Sequence changes in a 74-residue minibinder against a TetR-like C-terminal domain

The target is a TetR-like C-terminal domain-containing protein from Micrococcales, possibly one domain of a longer chain.

Target sequence: AGQVGIAVPSLYKHVSSLADLRREVAIASVNDLTKAISTATTGRAGRDAVRAMADALREFAHRHPGRYAATQVAARPHDPLDVGLAASSAETLAVIASVLRGFDLPPEATIDVIRVLRSAVHGFVVLEIGGGFGLPRDLDRSFEFLVDTVTVGIERLSLQGSARQ

Starting binder sequence: SEEERKKKIERNFLVLLDILRASITHAERTGEPIDIKGHIDELDRTILVGKEIGSERLIEQAEDLIEHLERLEQ

The complexes and the effects on binding described here all come from computer models; nothing has been tested in the laboratory.

The first variant carries I9L + D41G + R45E. In the starting design, I9 on the binder's first helix rests on the target's A87. On the second helix, D41 lies against P77 and hydrogen-bonds to H78, while R45 touches A75, P77 and A86 and hydrogen-bonds to the backbone of A75. The variant is a poorer predicted binder, so the starting design remains the running best. The model no longer settles on a clear placement for the complex, and no new contacts can be read. A likely contributor is the loss of polar links to the 75–78 loop, since glycine has no side chain to offer and glutamate reverses arginine's charge, but the three mutations cannot be separated.

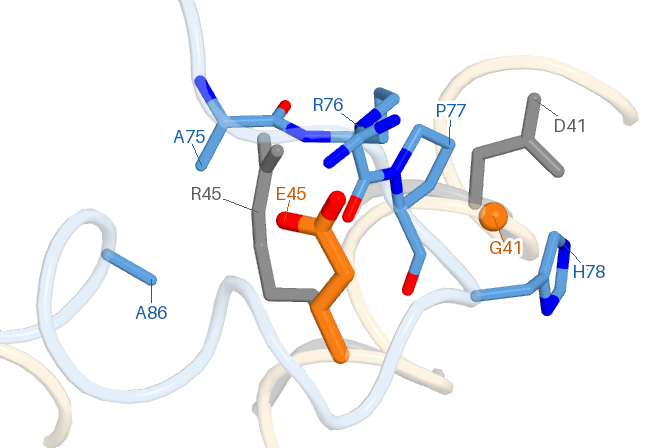
Close-up of R45E and D41G, with the variant laid onto the earlier design's pose: old side chains gray, new ones orange, and the target's A75, R76, P77, H78 and A86 blue. In every panel, a dashed line is a polar contact in that particular model; a bond that most other predictions lack is treated as absent in the text.

The next variant, L16K + E52W, changes one residue on each of the first two helices. L16 lies against the target's L93, and E52 touches V83. This variant is a far better predicted binder and becomes the running best, with both mutations carried forward. K16 keeps the contact with L93, while W52 spreads over V83, G84 and A87. A large aromatic ring probably suits this small, nonpolar patch better than a charged glutamate does, although the gain belongs to the pair. It comes despite lost contacts elsewhere: D41 leaves P77, D44 leaves H78, and R45 gives up its hydrogen bond to the A75 backbone.

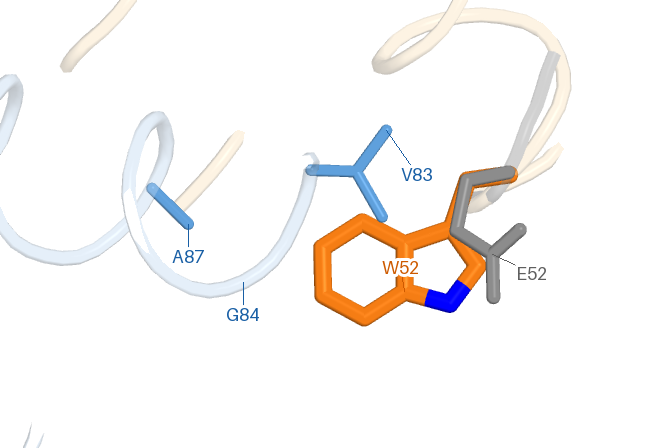
Close-up of E52W with the target's V83, G84 and A87.

F13H + R45Y follows. F13, in the middle of the first helix, sits among the target's A86, A87 and A90, and R45 now touches only A86. Predicted affinity falls sharply, and the running best is unchanged. Neither new residue has a dependable position in the model. Histidine is smaller and more polar than phenylalanine, which probably makes it a weaker partner for three alanines; what the tyrosine contributes is unclear.

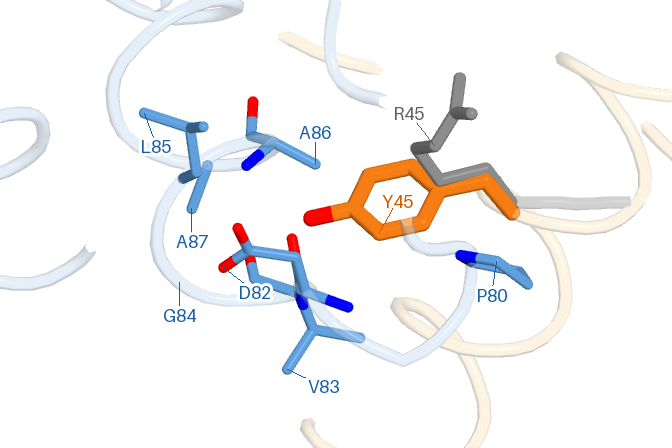
Close-up of R45Y, with the variant laid onto the earlier design's pose, and the target's P80, D82, V83, G84, L85, A86 and A87.

The variant T46V + E56K + H68R works away from the contact surface. T46 is on the second helix, E56 and H68 are on the third, and none of them has a lasting contact with the target. The predicted binding is essentially level with that of the running best, so these mutations are not kept. The new residues make no steady contact either, which fits the flat result. D41, D44 and R45 recover their contacts with P77, H78 and the A75 backbone in this model, yet no predicted gain comes with them.

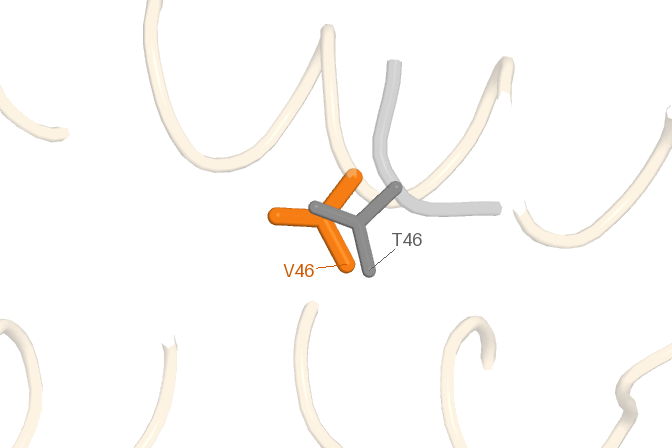
Close-up of T46V, where no target residue is close enough to be drawn.

H39F + R45M + T46V returns to the second helix. H39 and T46 have no steady target contact, and R45 touches A86. The variant is a better predicted binder and becomes the running best, carrying all three mutations forward. M45 reaches P77, D82, V83 and A86, while F39 and V46 still touch nothing steadily. D41 is back against P77, and D44 and L48 lie against H78. Methionine's long, uncharged side chain probably fits this mostly nonpolar surface better than arginine's does. The contacts point to R45M, but no variant tests it alone.

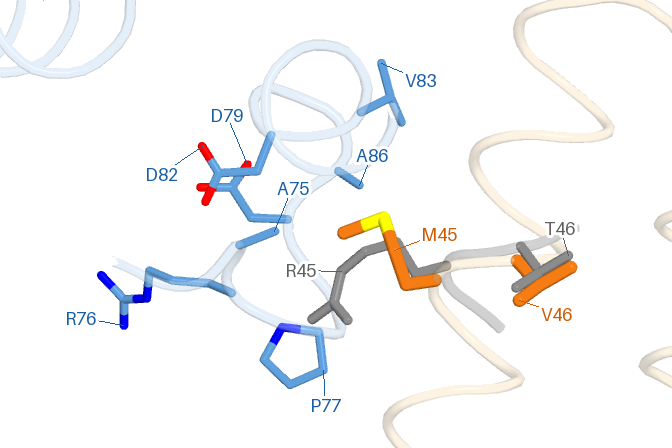
Close-up of R45M and T46V with the target's A75, R76, P77, D79, D82, V83 and A86.

I9F + F13Y + S23K places three mutations along the first helix. I9 rests on A87, F13 sits among A86, A87 and A90, and S23, further along, only grazes E108 and I111. This variant is expected to reduce affinity by a wide margin, and the running best stands. The model gives no clear placement for any of the three new residues. Tyrosine differs from phenylalanine only by a hydroxyl, a polar group that may be unwelcome beside the alanines, but the larger residue at position 9 or the lysine at 23 could equally be responsible.

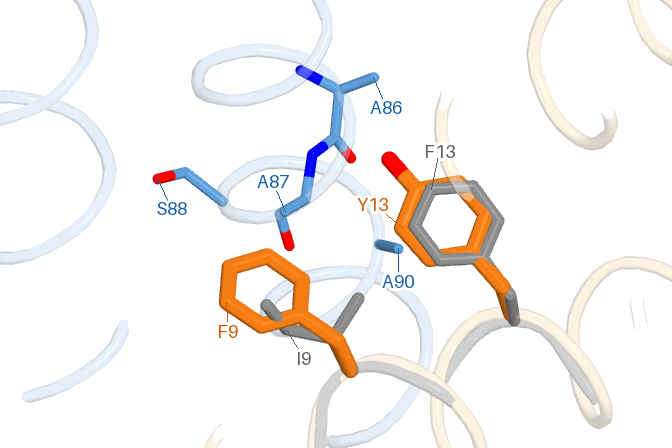
Close-up of F13Y and I9F, with the variant laid onto the earlier design's pose, and the target's A86, A87, S88 and A90.

K7R + K8R + H26R replaces three first-helix residues with arginine. K7 makes no steady contact, K8 lies along the target's E91 and forms a salt bridge with it, and H26 touches E108 with a hydrogen bond. The variant is a far poorer predicted binder and is set aside. R8 keeps the salt bridge but loses the closer packing, and R7 remains without a partner. R26 gains a salt bridge with E108 but also brings its positive charge near the target's R164. That repulsion may offset the new attraction, though it hardly accounts for so large a drop by itself.

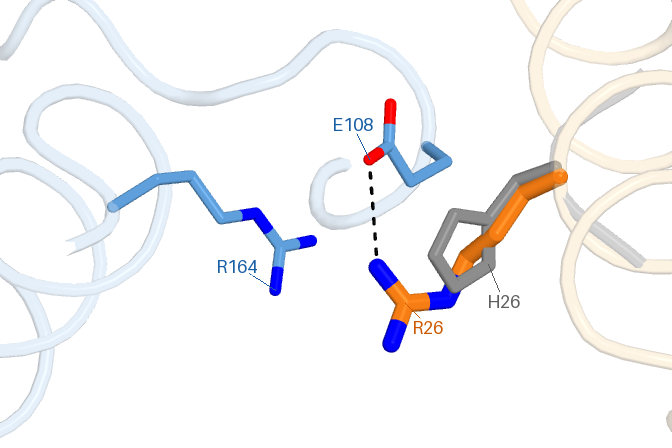
Close-up of H26R with the target's E108 and R164.

R29E + R57E + H68R comes next. R29, near the end of the first helix, has only a faint contact with E108, while R57 and H68 on the third helix have none. The variant is a better predicted binder, and it becomes the running best with all three mutations. None of the new residues steadily touches the target, so the contacts do not explain the improvement or show which mutation matters.

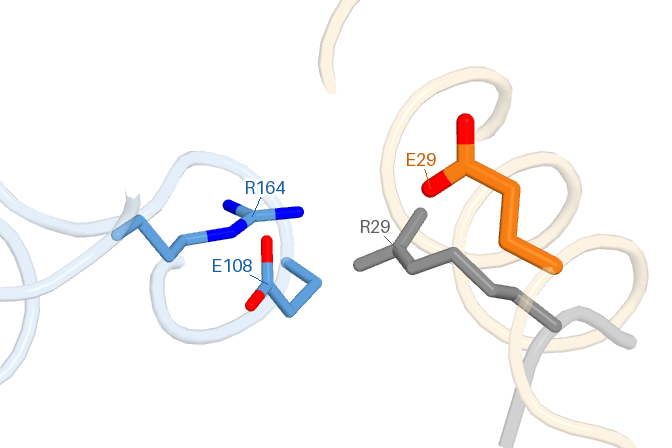
Close-up of R29E with the target's E108 and R164.

K8F + W52A alters one charged and one aromatic contact. K8 pairs with E91, and W52 covers V83, G84 and A87. The result is a poorer predicted binder, leaving the running best in place. F8 still lies against E91 but cannot form the salt bridge, and A52 only brushes V83. Losing a charge pair at one site and a broad nonpolar contact at the other plausibly accounts for the decline, in unknown shares.

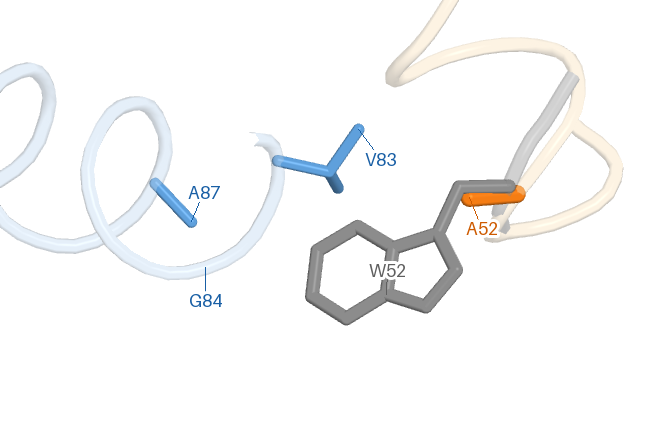
Close-up of W52A with the target's V83, G84 and A87.

In V15I + K16L + D44N, V15 sits on the first helix with marginal contacts to A94 and A97, K16 lies against L93, and D44 on the second helix touches H78. K16L restores the residue of the starting design. The variant is expected to reduce affinity greatly and is not adopted. The contacts look largely intact: I15 rests more firmly on A94, L16 stays on L93, and N44 stays on H78. They do not explain the size of the loss.

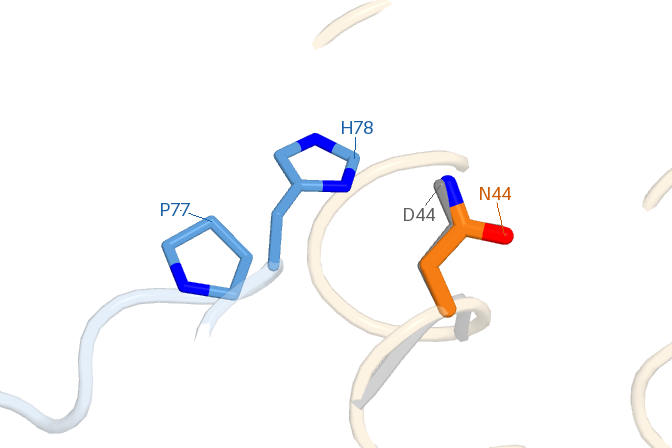
Close-up of D44N with the target's P77 and H78.

F13V + I19V trims two nonpolar side chains on the first helix. F13 sits among A86, A87 and A90, and I19 touches L93, T110 and I111. The variant is a poorer predicted binder, and the running best remains. V13 keeps only a slight contact with A90, and V19 holds T110 and I111 but lets go of L93. H26 gains a hydrogen bond to E108, which does not make up the difference. The smaller side chains probably leave nonpolar surface uncovered.

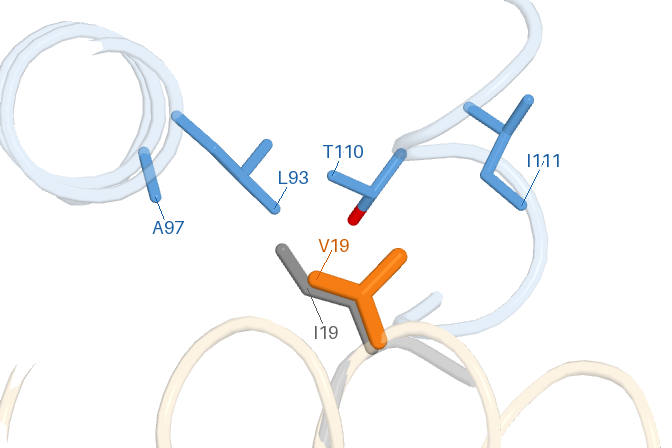
Close-up of I19V with the target's L93, A97, T110 and I111.

I19W + S23N + M45Y goes the other way in size at two of its positions. I19 touches L93, T110 and I111, S23 skims E108 and I111, and M45 spans P77, D82, V83 and A86. Predicted binding is far poorer, so nothing is carried forward. The model finds no dependable placement for the new residues. Tryptophan may be too bulky for the space isoleucine fills, and tyrosine is stiffer than methionine, but the mutations cannot be told apart.

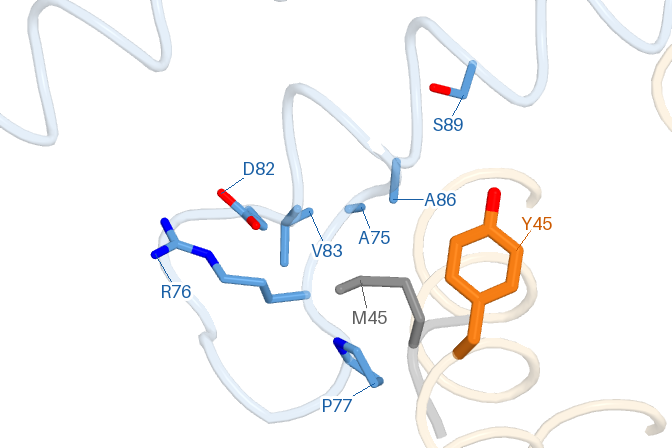
Close-up of M45Y with the target's A75, R76, P77, D82, V83, A86 and S89.

K16Y + H26R + W52V touches three contact positions: K16 against L93, H26 against E108, and W52 over V83, G84 and A87. This variant is a much poorer predicted binder, and the running best holds. None of the new residues has a clear position. Valine is nonpolar like tryptophan but much smaller, so it probably covers less of the patch around V83; the other two mutations may also contribute.

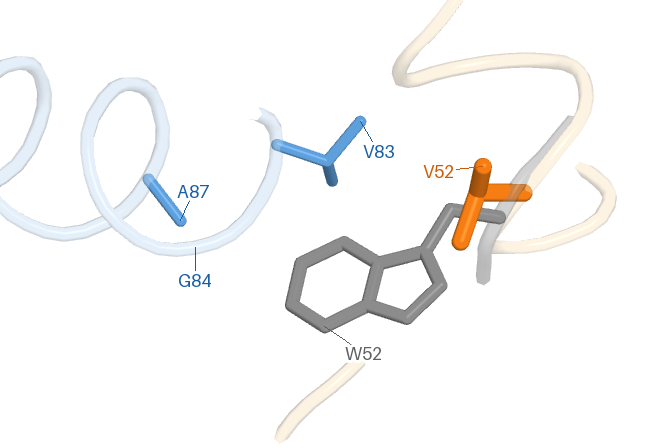
Close-up of W52V with the target's V83, G84 and A87.

N12K + W52K introduces two lysines. N12, on the first helix, touches A90, E91 and A94, and W52 lies over V83, G84 and A87. The variant is expected to reduce affinity severely, and it is dropped. K12 keeps A90 and E91 but loses A94, while K52 retains only V83. The damage spreads to neighbors, as I9 leaves A87 and V49 leaves V83. A charged, flexible side chain is probably a poor substitute for tryptophan on a nonpolar patch.

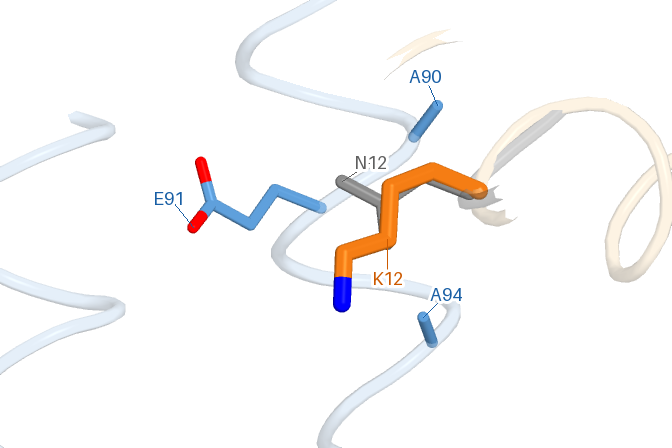
Close-up of N12K with the target's A90, E91 and A94.

K16Y + D44A pairs a first-helix mutation with one on the second helix. K16 lies against L93 and D44 against H78. The variant is a poorer predicted binder, and the running best is kept. Both contacts survive, with Y16 on L93 and A44 on H78, so the contact pattern does not say why. The loss of two charged side chains is one possibility.

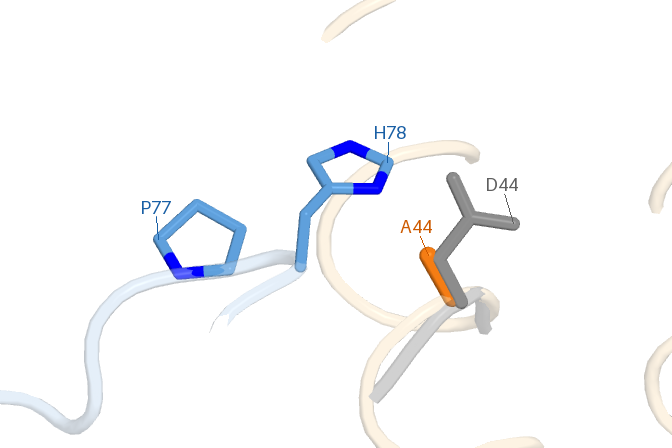
Close-up of D44A with the target's P77 and H78.

V15I + K16Y + S23V stays on the first helix. V15 has marginal contacts with A94 and A97, K16 lies against L93, and S23 lightly meets E108 and I111. Predicted affinity drops by a large amount, and the mutations are discarded. I15 still grazes A94, Y16 keeps L93, and V23 sits more firmly against E108. Placing nonpolar valine beside a charged glutamate may be unfavorable, but the contacts leave most of the loss unexplained.

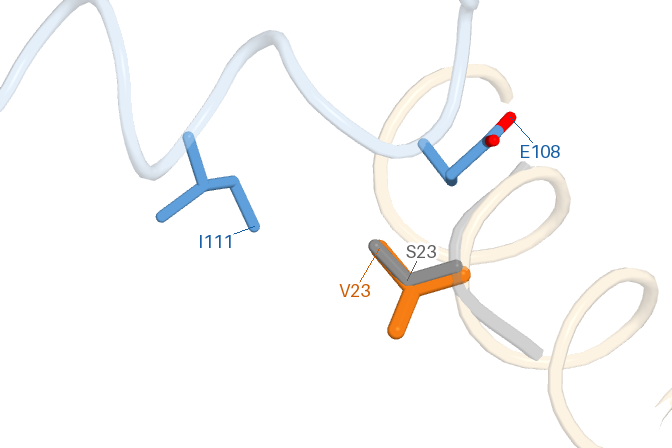
Close-up of S23V with the target's E108 and I111.

V15L + D44N revisits two positions. V15 makes its slight contacts with A94 and A97, and D44 touches H78. The variant is about equal to the running best in predicted binding and does not replace it. L15 rests more fully on A94 and N44 stays on H78, while N12 loses its contact with E91. A gain and a loss may roughly cancel. Since D44N is tolerated here, it is less likely to be the main cause of the large drop seen with V15I + K16L + D44N.

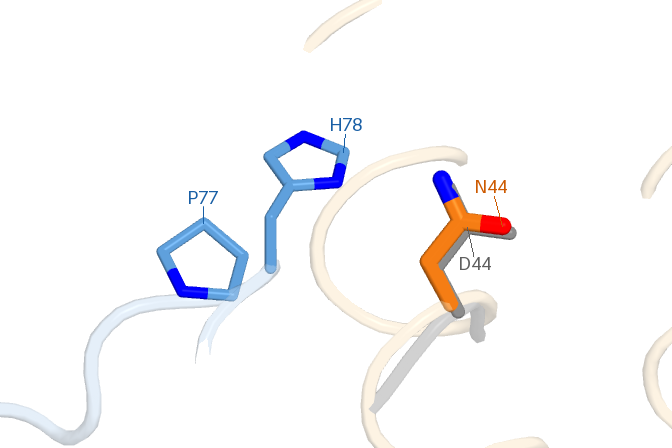
Close-up of D44N with the target's P77 and H78.

A22E + S23Y + L48F changes two neighbors on the first helix and one residue on the second. A22 rests on P107, S23 only skims E108 and I111, and L48 touches H78 and P80. The variant is a far poorer predicted binder, and the running best stays as it is. The complex has no clear placement in the model. A glutamate at position 22 would bring negative charge close to the target's E108, a plausible source of repulsion, though the two added aromatic rings may matter as much.

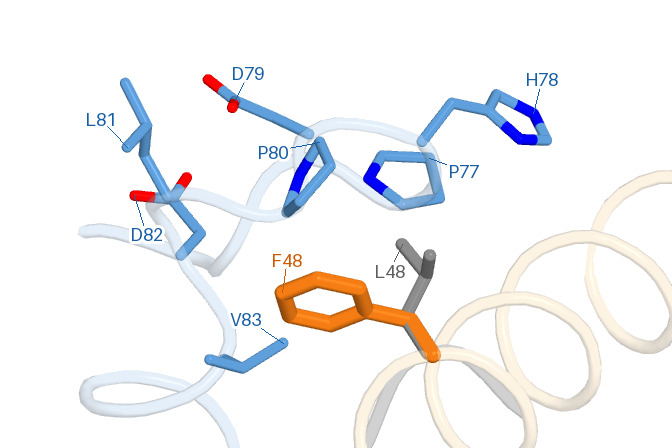
Close-up of L48F, with the variant laid onto the earlier design's pose, and the target's P77, H78, D79, P80, L81, D82 and V83.

The overall best is therefore the variant that introduced R29E + R57E + H68R, which also carries L16K, E52W, H39F, R45M and T46V. It is a far better predicted binder than the starting design, and its modelled interface is well defined.

Final binder sequence: SEEERKKKIERNFLVKLDILRASITHAEETGEPIDIKGFIDELDMVILVGKWIGSEELIEQAEDLIERLERLEQ

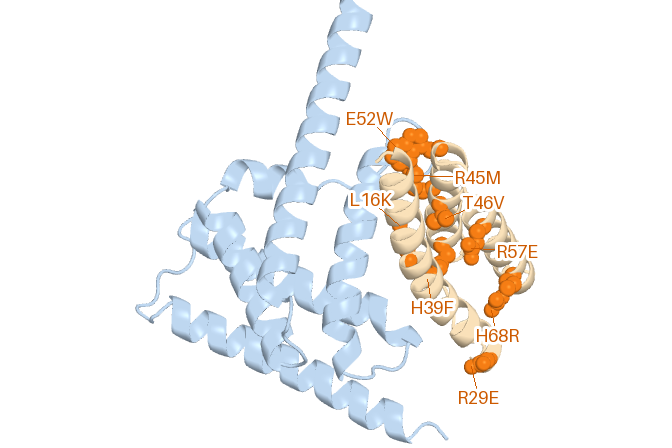
The whole final complex, with the target pale blue, the binder pale orange and the side chains that differ from the starting design shown as orange spheres.

What this target wants, according to the predictions, is first a broad nonpolar surface against its V83, G84, A86, A87 and A90. Binder positions 9, 13, 45, 49 and 52 supply it. Tryptophan is favored at 52, where alanine, valine and lysine all appear in poorer variants. Phenylalanine is favored at 13 over histidine, tyrosine and valine, and isoleucine at 9 over leucine and phenylalanine. Methionine looks best at 45, where glutamate and tyrosine accompany losses. Isoleucine at 19 suits L93, T110 and I111; valine and tryptophan both appear in poorer variants.

Around this core, the predictions favor matched charge and modest size. Lysine at 8 pairs with the target's E91, and N12 lies beside it. Lysine at 16 meets L93, and replacing it with leucine or tyrosine always accompanies a loss. Near P107 and E108, a small A22, a small S23 and H26 are the safer choices; H26R appears only in much poorer variants. D41, D44 and L48 serve the loop around P77 and H78, and asparagine at 44 seems tolerable.

The things to avoid are polar or shrunken replacements in the nonpolar core, added bulk at 19, and negative charge at 22. Most of these lessons come from mutations made together, so they remain leanings rather than proofs. The gain that came with R29E + R57E + H68R is a reminder that changes with no steady target contact can also shift a prediction, for reasons the contacts do not reveal.